# Tuning a nanobody against a bacterial Sel1 repeat protein

The target is a bacterial Sel1 repeat family protein, or possibly one domain of it, and the binder is a 113-residue nanobody.

Target sequence: MSSPEQSGPSTKQWLEALSLADNGDWTEAHELVQAGNDPAAFWIHANLHREEGDHGNAGYWYQRAGQDPREGDLREERDEIRKSLQD

Starting nanobody: QVQLQESGGGLVQAGGSLRLSCAASGNISSTAIRGWYRQAPGKEREFVAAIRGDGSTKYADSVKGRFTISRDNAKNTVYLQMNSLKPEDTAVYYCASISSSYWGQGTQVTVSS

All structures and outcomes here come from computation, with no experimental measurement. Residues are numbered sequentially along each chain, without an antibody numbering scheme.

The starting nanobody engages the target with both loops and framework. In CDR3, I98 lies against target P39, A40, W43 and S84, S99 contacts target L85, and S101 hydrogen-bonds to the backbone of target P9. Framework Y37, F47 and W103 meet the target around N37, P39, R64 and G66. In CDR2, K58 forms a salt bridge with target D68, while S29 of CDR1 rests on target D87.

Each round mutates the best design so far, called the incumbent, and is compared with it.

## Round 1: S101F

S101F improves predicted binding and becomes the incumbent. The serine's hydrogen bond to the target P9 backbone gives way to a phenyl ring lying against target P9, S10, T11, W14 and L85. Covering this partly nonpolar patch is probably worth more than the polar bond. Binder Y37 also gains a hydrogen bond to the target A65 backbone.

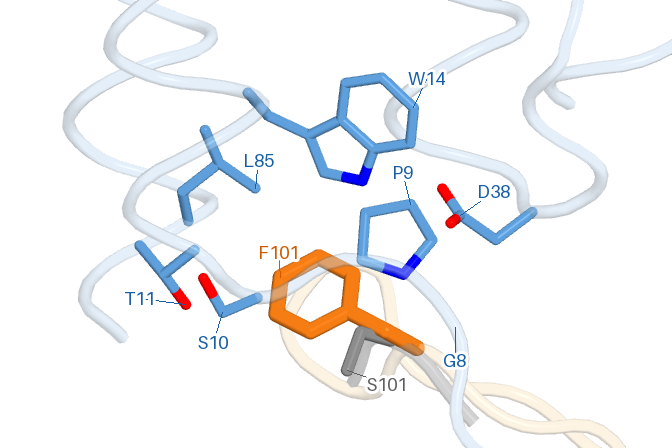
S101F near target P9, T11, W14 and L85, with the old side chain gray, the new one orange and target residues blue. These views use one predicted model apiece and draw its polar contacts as dashes; the discussion ignores those that don't recur across predictions.

## Round 2: T31Q + F101H

T31Q + F101H sharply reduces predicted binding. No reliable pose emerges, so the new contacts are unknown. In the incumbent, T31 of CDR1 only grazes target D87, whereas F101 covers the patch around target W14. A more polar ring may suit that patch poorly, but the paired mutations cannot be separated.

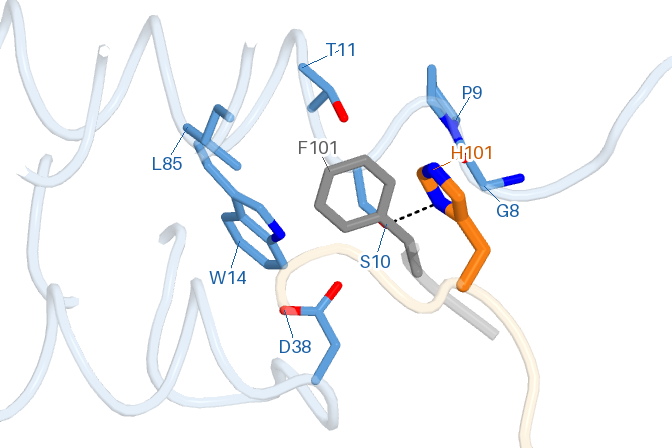
F101H beside target P9, T11, W14 and L85.

## Round 3: A32H

A32H underperforms badly in silico. The CDR1 alanine sits at the fringe of target D87, and with histidine the complex cannot be modelled with confidence. A residue that makes little contact may still have little room to grow.

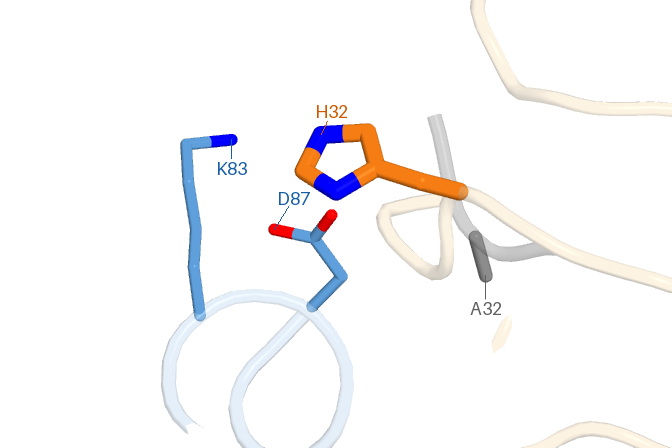
A32H, overlaid on the earlier design's pose, near target K83 and D87.

## Round 4: A96F + Y102N

Predicted affinity increases with A96F + Y102N, and both CDR3 mutations are carried forward. F96 contacts target P39 as the alanine did, but offers the proline a broad aromatic face. Y102 brushed target Q6, S7 and G8, while N102 has no stable partner. The pair wins even though binder F101 loses touch with target T11, W14 and L85, and this round alone cannot divide the credit.

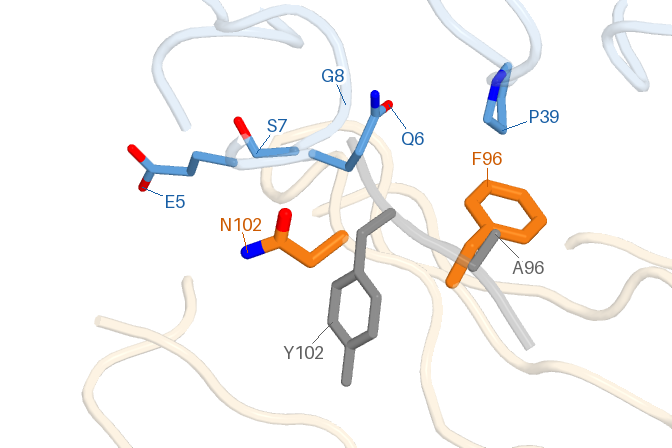
A96F + Y102N with target P39 and the stretch from E5 to G8.

## Round 5: R52S + K58Y

The predicted effect of R52S + K58Y is strongly negative, and no dependable pose is found. In CDR2, R52 hydrogen-bonded to target Q67, albeit near the like-charged target R70. K58 lay along target G66 and Q67 and paired with D68. Removing both positive charges beside that aspartate is a plausible cause, though either mutation could be responsible.

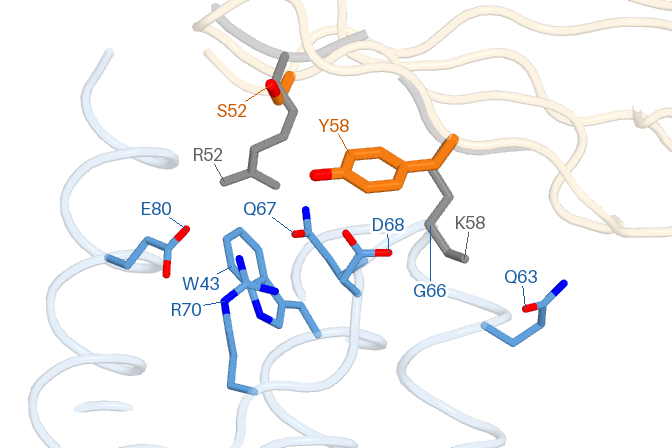
R52S + K58Y, overlaid on the earlier design's pose, near target Q67, D68 and R70.

## Round 6: I33L

I33L leaves predicted binding essentially unchanged, so the incumbent stays. This CDR1 residue trades a glancing contact with target S84 for one with target Q67. The two similar side chains both remain peripheral.

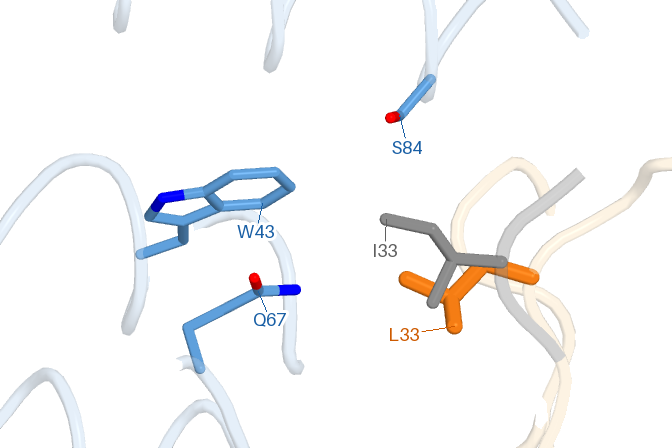
I33L near target W43, Q67 and S84.

## Round 7: I98Y

I98Y outperforms the incumbent in silico and replaces it. Tyrosine keeps the isoleucine's contacts with target A40, W43 and S84, extends to P39 and Q67, and hydrogen-bonds to Q67 and the A65 backbone. A ring with a polar tip seems well matched to a hydrophobic site with a polar rim.

Elsewhere, binder S29 gains a backbone hydrogen bond with target D87, A32 settles against that residue, and Y37 meets target R64. Binder R52 and S99 lose their hydrogen bonds to target Q67 and D87, respectively.

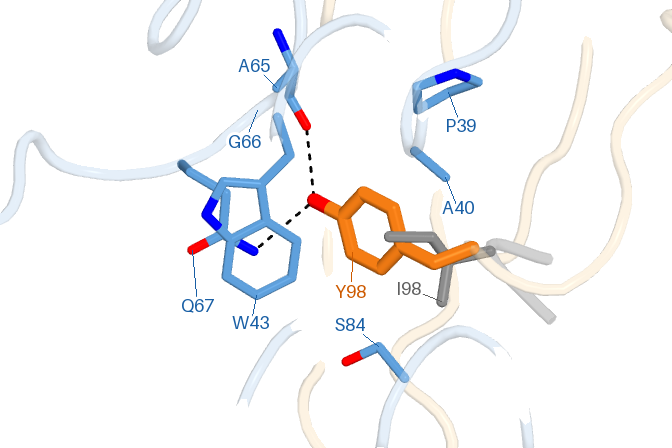
I98Y among target P39, A40, W43, A65, Q67 and S84.

## Round 8: A32P + F101W

With A32P + F101W, predicted affinity decreases steeply and no credible pose remains. In the incumbent, A32 rests on target D87, and F101 again reaches target T11, W14 and L85, along with P9, S10, D38 and A40. Proline could distort CDR1, or tryptophan could overfill the phenylalanine's site.

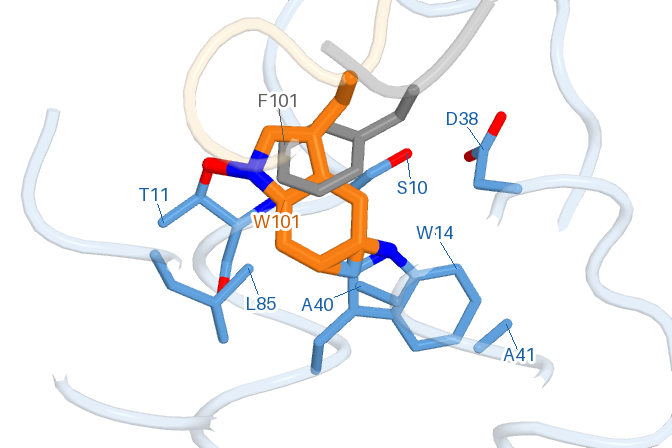
F101W near target T11, W14, D38, A40 and L85.

## Round 9: F96A

Reverting with F96A greatly reduces predicted binding. Alanine hardly reaches target P39, binder F101 slips off target P9 and W14, and binder S29 loses its backbone bond to target D87. This isolates one mutation from round 4 and suggests that the F96 ring helps seat the wider interface.

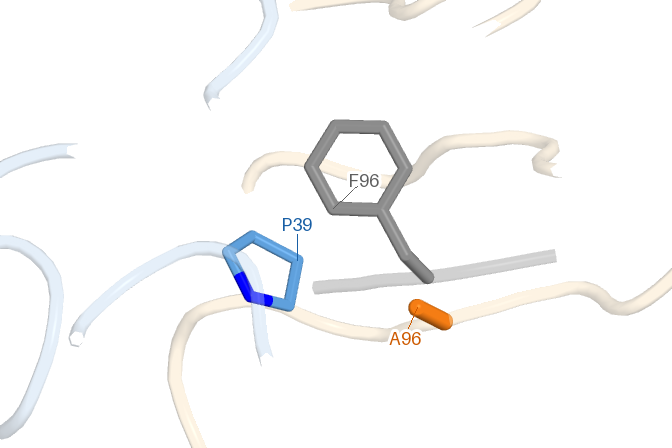
F96A next to target P39.

## Round 10: S100V

S100V has a positive predicted effect and joins the incumbent. The CDR3 serine had no lasting target contact, and valine only skims target D38, so the contacts do not explain the gain. The branched side chain might steady the loop.

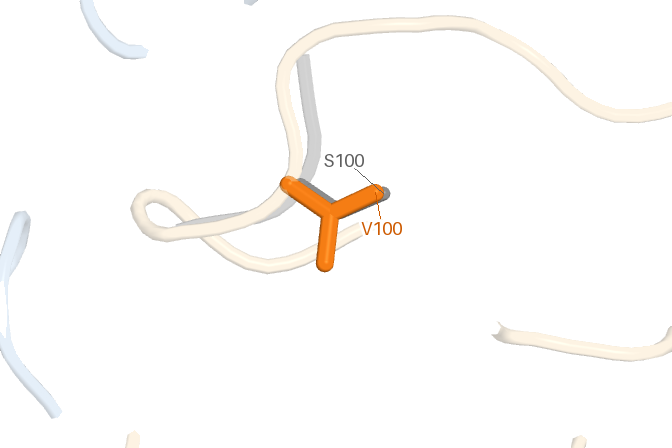
S100V, with no target residue close enough to be drawn.

## Round 11: A32F

Predicted binding falls markedly with A32F. Phenylalanine keeps the contact with target D87 and adds a backbone hydrogen bond to it, while binder R34 and S99 also engage that aspartate. Binder S29, however, loses its hold there. As with histidine, bulk at position 32 appears to disturb how CDR1 sits, and the new contacts do not compensate.

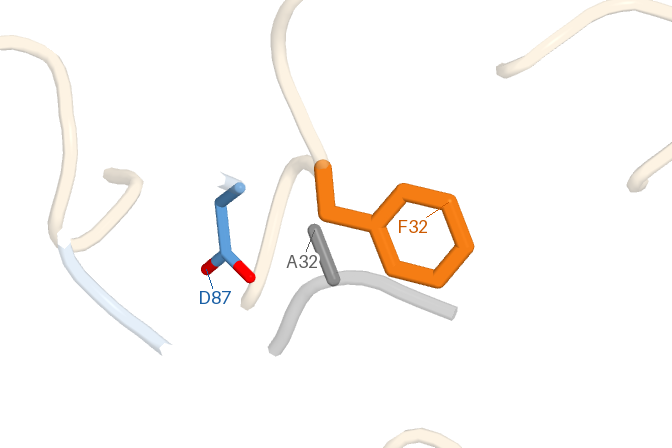
A32F beside target D87.

## Round 12: S99M + F101H

S99M + F101H underperforms in silico. Methionine extends the serine's contact with target L85 to Q86 and D87. Histidine hydrogen-bonds to target T11, W14 and D38, but gives up the phenylalanine's packing with A40 and L85. Polar bonds may be a poor trade for that hydrophobic contact, although M99 could share the blame.

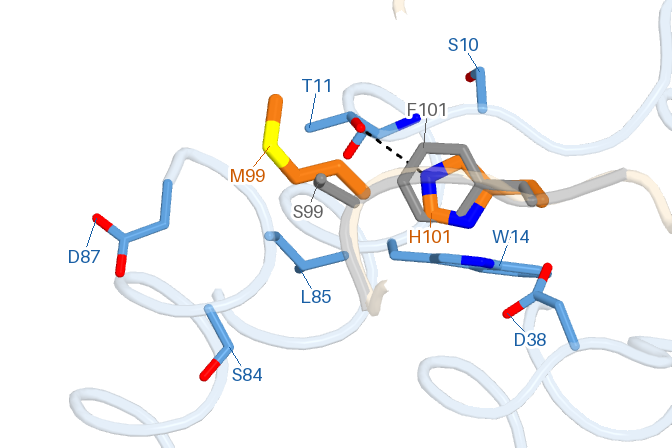
S99M + F101H near target T11, W14, D38, L85 and D87.

## Round 13: F96G

F96G causes a large decrease in predicted affinity. With no side chain, position 96 loses target P39. Binder S29, A32 and Y37 also lose interactions with target D87 and R64, and new hydrogen bonds from binder R45 and S99 do not make up for it. The ring again seems to support contacts beyond its own.

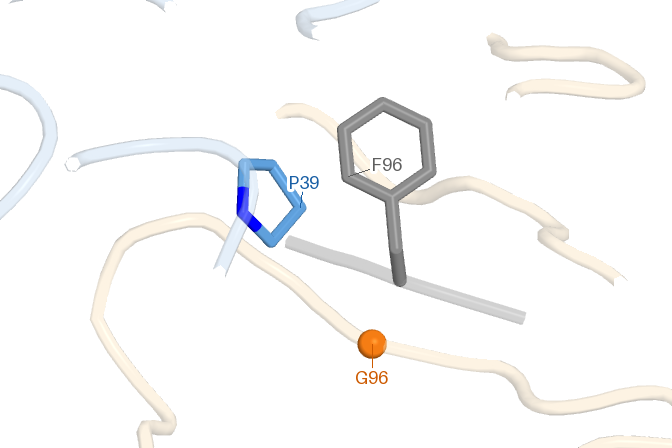
F96G next to target P39.

## Round 14: Y98H

The predicted effect of Y98H is heavily negative. Histidine still contacts target W43 and S84 and hydrogen-bonds to the latter, but loses the tyrosine's packing with P39, A40 and Q67 and its bonds to A65 and Q67. The shorter, more polar ring apparently cannot span the site.

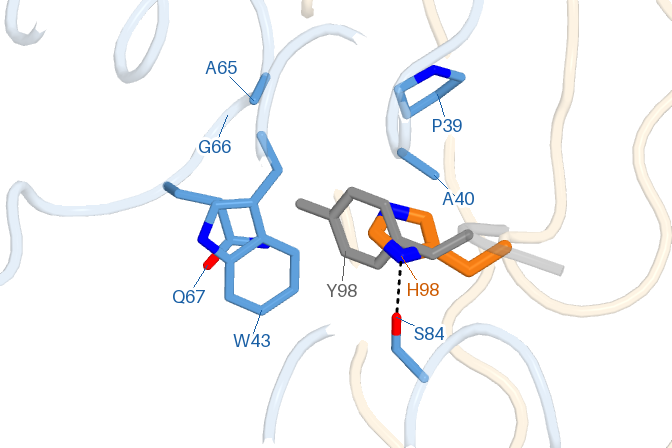
Y98H among target P39, A40, W43, Q67 and S84.

## Round 15: F101S

The reversion F101S substantially lowers predicted binding. Of the broad patch that phenylalanine covered, serine touches only target S10, and binder Y98 also loses its packing with target Q67. This agrees with round 1, now in a different background.

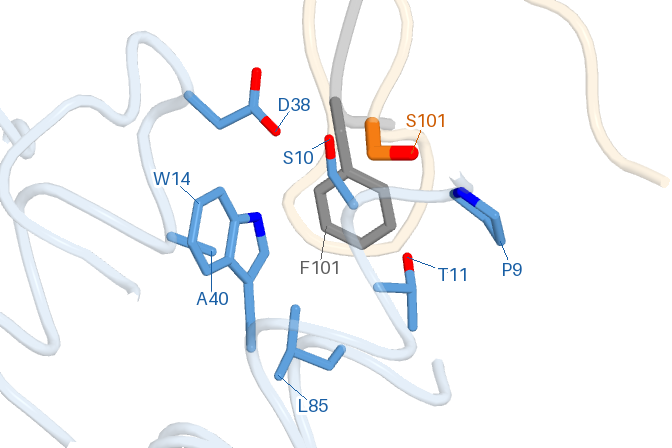
F101S near target P9, S10, W14 and L85.

## Round 16: F96L

F96L falls far behind the incumbent in silico and yields no trustworthy pose. Leucine is hydrophobic but lacks the flat face that phenylalanine offers target P39. Taken with alanine and glycine, this suggests that shape matters as well as hydrophobicity.

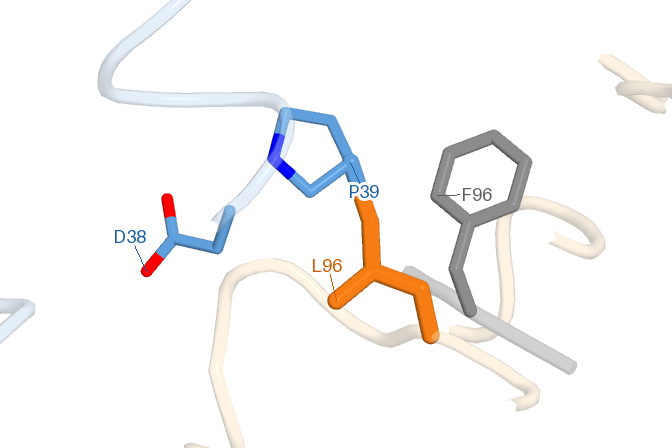
F96L near target D38 and P39.

## Round 17: Y98G

Predicted affinity drops sharply with Y98G, and the complex cannot be placed reliably. Glycine removes the ring that lay against target P39, A40 and W43, along with the polar tip. It probably leaves a gap in the interface and may also loosen CDR3.

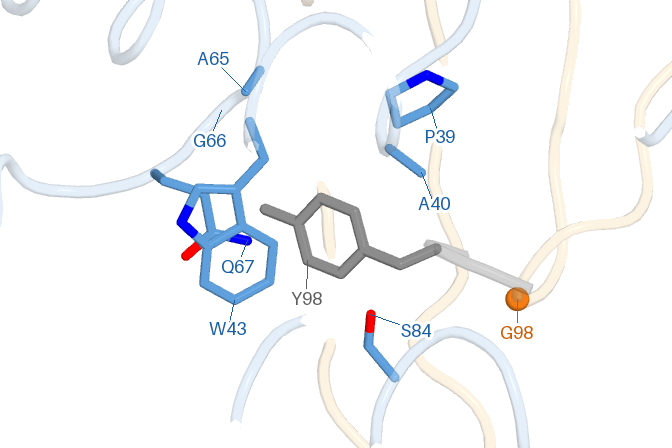
Y98G among target P39, W43, A65 and Q67.

## Round 18: N102M

N102M strongly reduces predicted binding. Asparagine was marginally in contact with target P9, and methionine brushes target Q6 and G8 instead. Those slight contacts explain little, but binder S29, Y98 and S99 lose interactions with target D87, Q67 and L85, respectively. The effect may therefore be an indirect shift in how the nanobody sits.

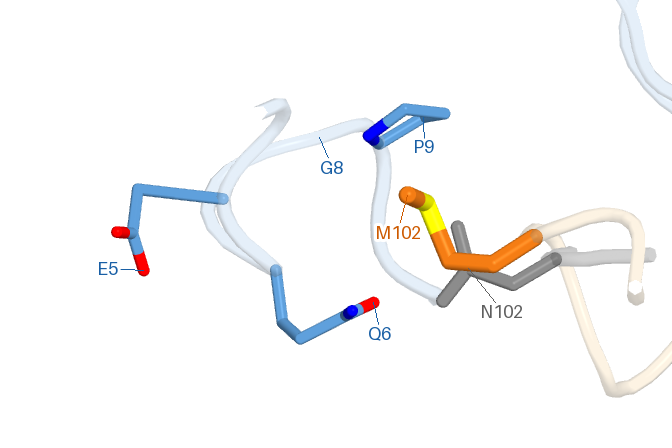
N102M near target E5, Q6, G8 and P9.

## The resulting design

The best design is the incumbent from round 10, carrying A96F + I98Y + S100V + S101F + Y102N, all in CDR3. It far outperforms the starting nanobody in silico, and its interface is modelled with confidence.

Final nanobody: QVQLQESGGGLVQAGGSLRLSCAASGNISSTAIRGWYRQAPGKEREFVAAIRGDGSTKYADSVKGRFTISRDNAKNTVYLQMNSLKPEDTAVYYCFSYSVFNWGQGTQVTVSS

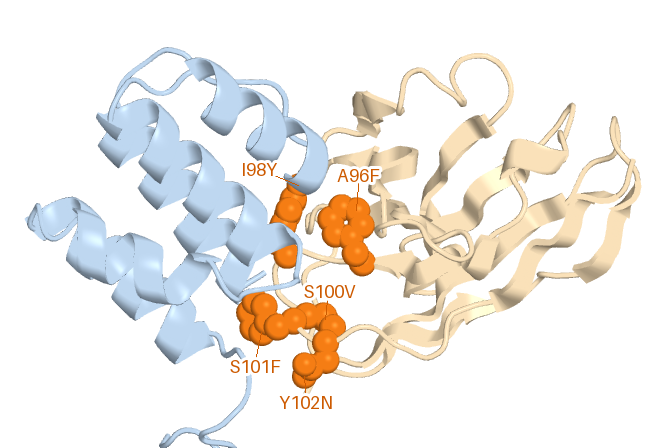
The whole final complex, with the target pale blue, the binder pale orange and side chains that differ from the start as orange spheres.

## What this target wants from a binder

The predictions favor three aromatic side chains in CDR3. Phenylalanine at 96 covers target P39. Tyrosine at 98 packs against target A40 and W43 while hydrogen-bonding to A65 and Q67. Phenylalanine at 101 fills the patch around target W14 and L85. Valine at 100 and asparagine at 102 are also favored, for less clear reasons.

Around this core, the modelled interface keeps S29 and a small A32 against target D87, and framework Y37, F47 and W103 against the target around P39 and R64 to G66. Binder E44 pairs with target R64, and the positively charged R52 and K58 pair with target D68.

The predictions argue against shrinking any of the three rings, substituting leucine at 96, putting bulk at 32 or methionine at 102, and removing both CDR2 charges together. Histidine and tryptophan at 101 also fare poorly, though they appear only in paired mutations. Extra hydrogen bonds alone do not ensure better predicted binding.